# Design review: a minibinder for a bacterial ABM domain-containing protein

The starting design is a 69-residue minibinder that rests its first and third helices on a bacterial ABM domain-containing protein. Every structure and outcome here comes from a structural model, so the effects are likely but unverified predictions.

Target: MSKVFIRYKVRSEKVETNIKLLRAFFEELAVENRPELTYMAYQLEDRQSFVHLVNSAKDARAFAHLPSYRKFRDTLAARCIDAPEMCGIELIGAFGQSDPKGIAHFK

Starting design: MTERDARKLFAFFMEHGSDFGVSAEEAQRVFDRKWREFVRRTGNTSGRYSGEQVADFLREVFEALERLA

Computed backbone of the complex, before any changes:
Amino acid sequence: MSKVFIRYKVRSEKVETNIKLLRAFFEELAVENRPELTYMAYQLEDRQSFVHLVNSAKDARAFAHLPSYRKFRDTLAARCIDAPEMCGIELIGAFGQSDPKGIAHFK
Amino acid sequence: MTERDARKLFAFFMEHGSDFGVSAEEAQRVFDRKWREFVRRTGNTSGRYSGEQVADFLREVFEALERLA
């Protein structure tokens, strides 16, 4: 069971590249139903910082083989200003309604 | 980035961002060998490396692990 938090800040000239790589990854993820995987990626208010929250019953087997993820992973350090912060997390609670296309959103 | 930063990234991706089908012990041996070669190649005396250098290094390690799988 993989439950991880990732936070990193990318150089300003690499922000569009990081978003493009993430969008390609999420497009590839969406090709199949993956009920054992929740993967959320956020851009923070500074526009350069990103947070990923990942919960996977099959650990990395759920996504790490995908070509788009490999490209994101293999190039990440080159975009980062400093080493990414990474740690394990535990879900304490969740609230919201899902729709067919996404995760419930909050105001 | 330092060697410590590169090792943290490697450990994280080995645990949470890859599935090479190799033991943790074997993955560590590959990392250590490749790191020694990388350090020799750079001639670096500061112990600090660019994110680009670390990314290129990690890509080499991941490619080596993939060939073992």

On binder helix 1, L9 lies against the target's A77, P84 and M86, and F12 against its V4, I6 and M86. Binder F13, G17 and F62 gather around target R73. On helix 3, binder E52 and E66 form salt bridges with target R11 and R70. Every swap below is made in the binder, starting from the best design so far.

1. F13A shortens a helix 1 side chain that leans on target R73. The predicted change in binding is a decrease. A13 still reaches R73, but the binder loses backbone hydrogen bonds to target R73 and A78, suggesting that the ring helps seat the helices.

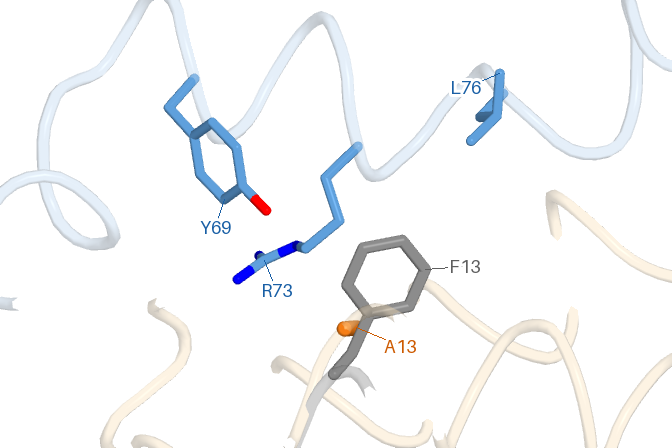
F13A beside target Y69, R73 and L76, with the old side chain gray, the new one orange and target residues blue. Throughout, dashed lines are the polar contacts of just the one model drawn; the description keeps to bonds found in a majority of the models.

2. This variant combines R4K, L9W and F62L. R4 has no steady contact, L9 touches target A77, P84 and M86, and F62 touches target R73. My read of the prediction is a gain in affinity, and all three swaps carry forward. W9 spreads across target L76, A77, C80, D82, A83 and P84, while K4 stays free and L62 keeps R73. The broad indole is a plausible cause, though it is not isolated here.

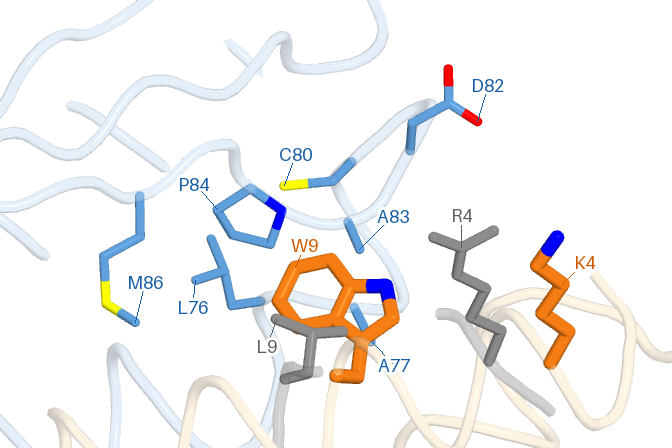
L9W and R4K, with target L76, A77, C80, D82, A83, P84 and M86.

3. W9L and F13M change the rings on the target's L76–P84 patch and R73. They come with G51S, which grazes target A77 and A78, and Q53E, away from the interface. For binding, the set is predicted to be very harmful. S51 gains hydrogen bonds to target R11 and A78, and M13 adds D74, but L9 gives up L76, C80 and D82. The lost packing may outweigh these additions.

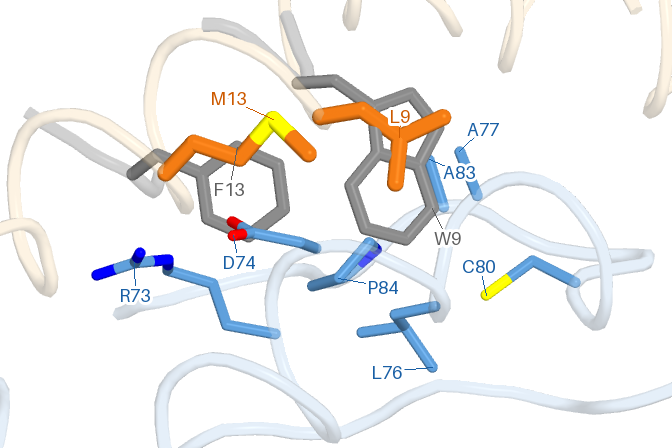
W9L and F13M, with target R73, D74, L76, A77, C80, A83 and P84.

4. E25D trims a helix 2 residue with no steady target contact. Predicted binding is about the same, and E25 stays. D25 is equally uninvolved and keeps the charge.

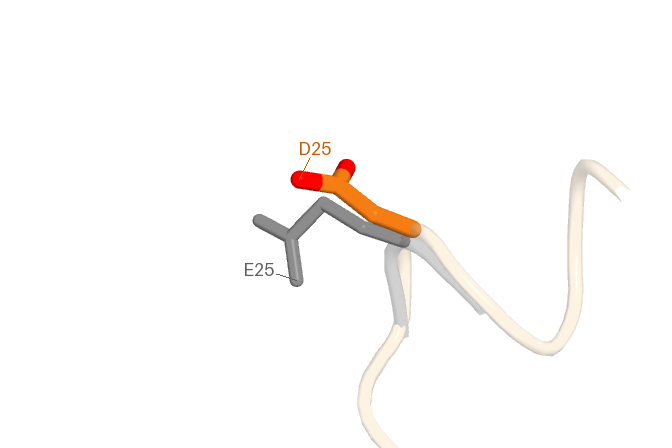
E25D, with no target residue close enough to draw.

5. F13L, A55V and R59E alter residues resting on target R73, A77/A78 and D74, respectively. I read the prediction as a large loss in affinity. L13 keeps R73 and V55 adds target T75, but E59 leaves D74. Placing an acid near that aspartate may contribute, although the swaps cannot be separated.

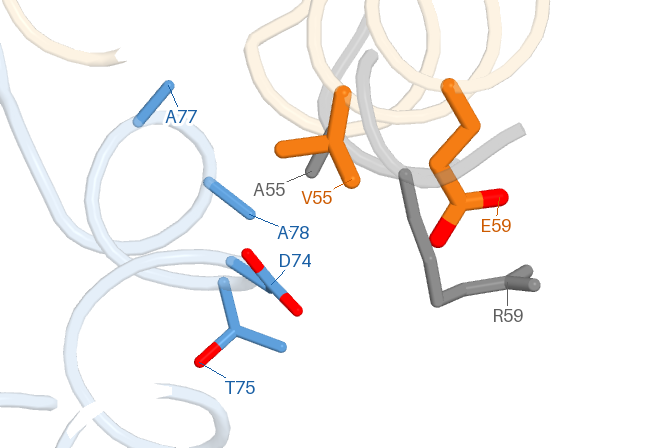
A55V and R59E, with target D74, T75, A77 and A78.

6. F13T, E15N, E52Q and L58R replace residues touching target R73, M86, A78 and, faintly, A77. The combination is predicted to hurt binding badly. The model cannot place this variant reliably, so no contacts are available to explain why.

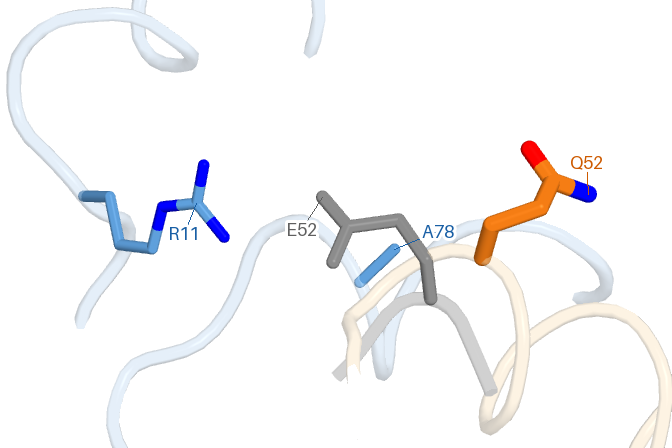
E52Q near target R11 and A78, with the variant laid onto the earlier design's pose.

7. This variant makes E15R, G17E, G51A and R59K. E15 lies on target M86, G17 bonds to R73 through its backbone, G51 grazes A77 and A78, and R59 touches D74. Computed binding increases, and all four swaps are kept. E17 forms a salt bridge with target R73, hydrogen-bonds to Y69 and touches A64. A51 settles on A78, while R15 and K59 keep their partners. The new charge pair is a likely contributor.

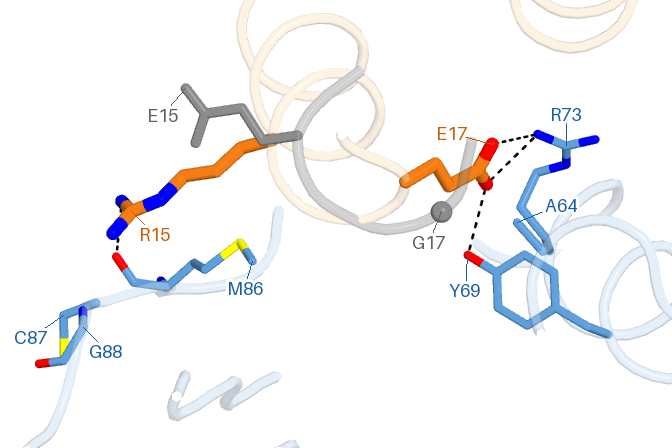
G17E and E15R, with target A64, Y69, R73, M86, C87 and G88.

8. W9V puts a small, branched side chain where the indole covers the target's L76–P84 patch. My read is a large drop in predicted affinity. Of that patch, V9 touches only A83, and binder H16 also loses target Y39. Valine seems too short to span this surface.

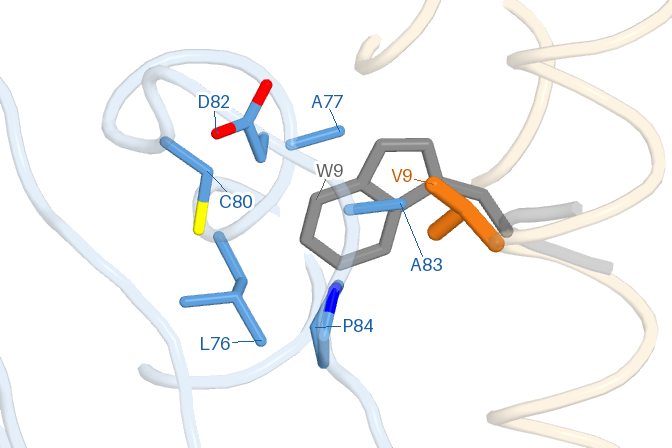
W9V, with target L76, A77, C80, D82, A83 and P84.

9. F13Y, R15Y, E17A and A51K change residues on target R73, M86, Y69/R73 and A78, respectively. For binding, they are predicted to be very damaging together. Y13 hydrogen-bonds to the target backbone at R73, and K51 at C80 and I81. However, A17 lacks the salt bridge, and binder H16 loses target Y39 and Y69. These losses may matter more than the added bonds.

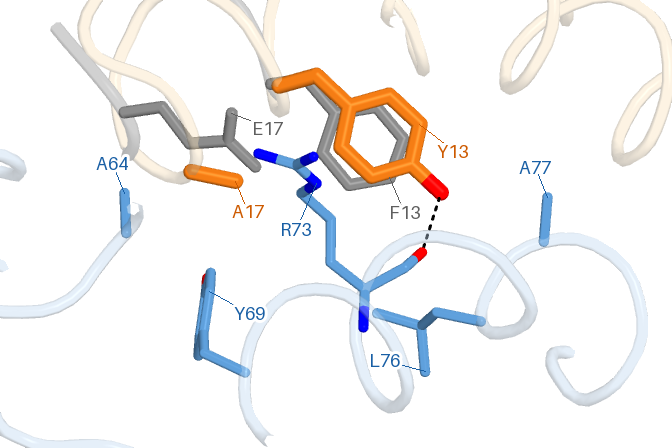
E17A and F13Y, with target A64, Y69, R73, L76 and A77.

10. H16F replaces a histidine that sits among target I6, F63, Y69 and M86 and hydrogen-bonds to Y39. The modelled change in binding is an increase, and F16 carries forward. It gives up Y39 but adds target V4 and V54. This largely hydrophobic pocket apparently values a nonpolar ring above the hydrogen bond.

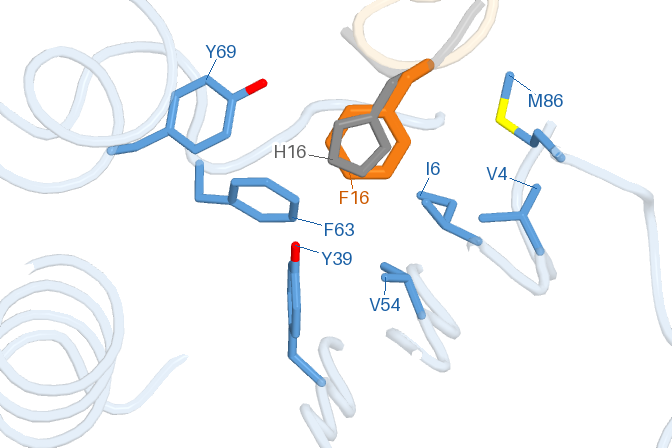
H16F, with target V4, I6, Y39, V54, F63, Y69 and M86.

11. This variant combines W9Y, S18R, E52F and K59R. W9 covers the target's L76–P84 patch, S18 grazes its M1, E52 pairs with R11 and K59 touches D74. I read the prediction as a loss in affinity. Y9 hydrogen-bonds to the target's D82 backbone but misses L76, and F52 forfeits the salt bridge. Either loss could contribute, since R18 merely brushes the target and R59 keeps D74.

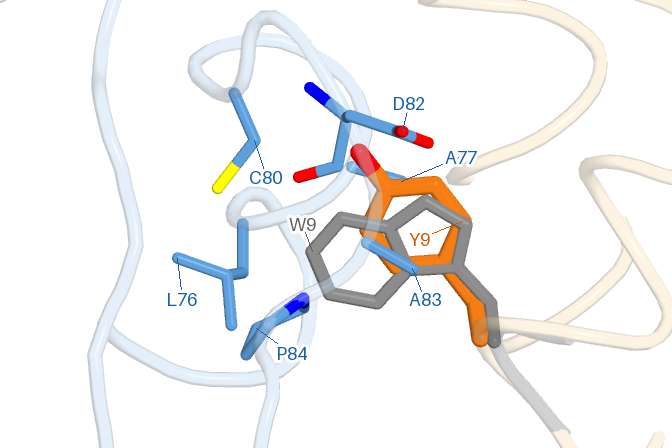
W9Y, with target L76, A77, C80, D82, A83 and P84.

12. F12Y adds a hydroxyl to the ring lying on target I6, P84 and M86. For binding, it is predicted to be inconsequential, and F12 stays. Y12 keeps the same partners, so the hydroxyl seems tolerated but unused.

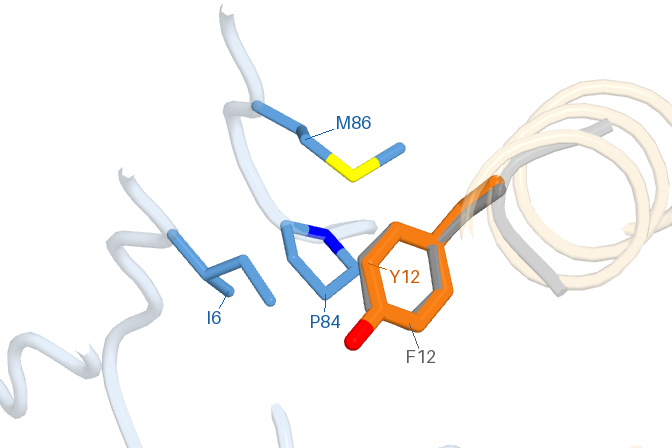
F12Y, with target I6, P84 and M86.

13. D19Y changes a loop residue that grazes target R61. Computed binding hardly changes, and D19 stays. Y19 only brushes target R61 and R73, probably too lightly to matter.

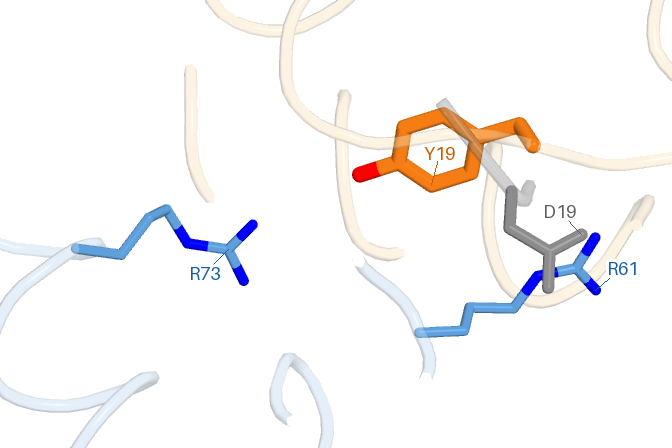
D19Y, with target R61 and R73.

14. W9L, this time alone, replaces the indole on the target's L76–P84 patch. My read is a steep fall in predicted affinity. L9 loses target C80 and D82, the binder shifts, and its F12 and R15 lose interactions with target M86. Tryptophan appears to hold the wider pose as well as cover its own patch.

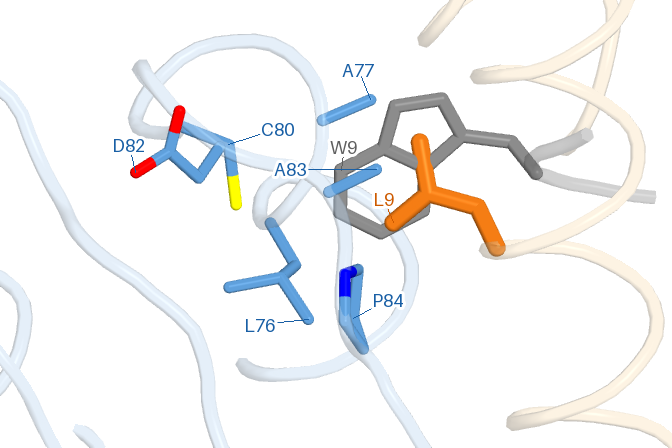
W9L, with target L76, A77, C80, D82, A83 and P84.

15. W9F, F16H and E17G alter the residues on the target's L76–P84 patch, in its hydrophobic pocket and at its Y69/R73. For binding, the trio is predicted to be very harmful. F9 keeps tryptophan's partners. H16 regains target Y39 but loses V4 and Y69, and G17 keeps only a backbone bond to R73. The contacts implicate positions 16 and 17 without clearing F9.

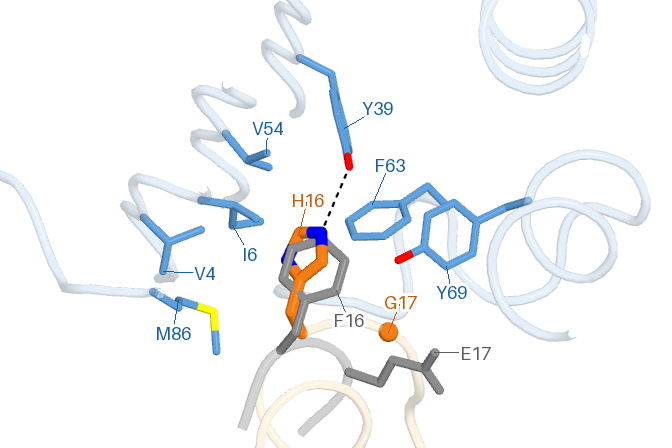
F16H and E17G, with target V4, I6, Y39, V54, F63, Y69 and M86.

16. F16H, in the target's hydrophobic pocket, comes with S18L near target M1 and K59Y on target D74. Predicted binding decreases sharply. H16 holds only target I6 and M86, L18 has no steady contact, and Y59 stays on D74. Poorer pocket filling is a likely part of the cause.

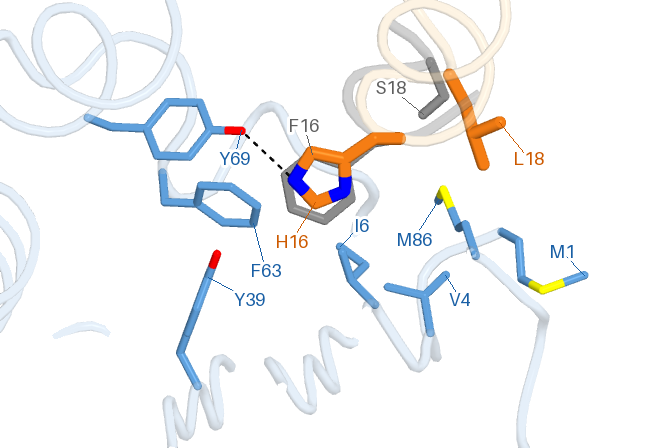
F16H and S18L, with target M1, V4, I6, Y39, F63, Y69 and M86.

17. W9L, E17G and L62R change residues on the target's L76–P84 patch, Y69/R73 and R73, respectively. I read the prediction as a large loss in affinity. The pose shifts, L9 covers less and G17 scarcely touches the target. New salt bridges from binder R62 to target D74 and binder K8 to target E85 apparently cannot compensate.

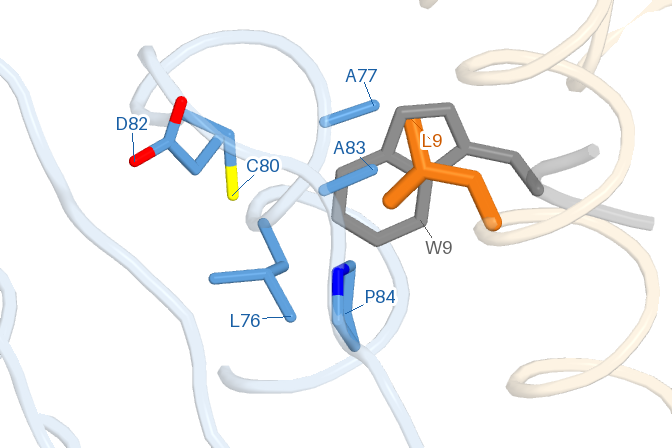
W9L, with target L76, A77, C80, D82, A83 and P84.

18. This variant makes K8E, E17M, D19S and E66R. K8 pairs with target D82, E17 with R73, and E66 with R70 and R73, while D19 grazes R61. For binding, the set is predicted to be severely harmful. Those salt bridges vanish, though M17 still lies on target Y69 and R73, and R66 brings a positive charge beside R70. Lost charge complementarity is the likely reason.

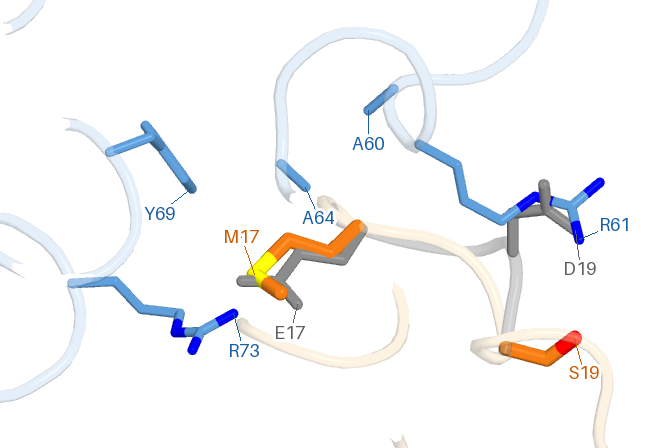
E17M and D19S, with target A60, R61, A64, Y69 and R73.

The best design overall is variant 10, which carries R4K, L9W, E15R, F16 in place of H16, G17E, G51A, R59K and F62L. It is predicted to bind far better than the start, with a confidently modelled interface.

Final design: MTEKDARKWFAFFMRFESDFGVSAEEAQRVFDRKWREFVRRTGNTSGRYSAEQVADFLKEVLEALERLA

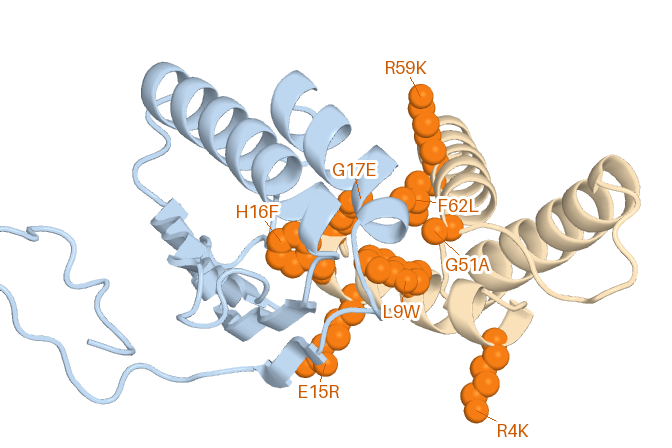
The final complex, with the target pale blue, the binder pale orange and side chains that differ from the start as orange spheres.

The predictions favor a binder anchored by aromatic residues on helix 1. Tryptophan at 9 spans the target's L76–P84 patch, phenylalanine at 16 fills the pocket around its V4, I6, V54 and F63, and phenylalanine at 13 rests on its R73. Position 12 accepts phenylalanine or tyrosine. These preferences all have support from single swaps.

The evidence on charge comes from combined swaps and is less certain. It favors acids at binder 17 and 66 facing target R73 and R70, an acid at 52 facing target R11, and lysine at 8 facing target D82. Binder D5 and E63 still sit near like charges, target D82 and D74, and no swap tests either position.

The predictions argue against leucine or valine at 9, alanine at 13, histidine at 16, and reversing the paired charges. New polar contacts do not appear to make up for weakened anchors, and the swaps tried at peripheral positions 19 and 25 offer little.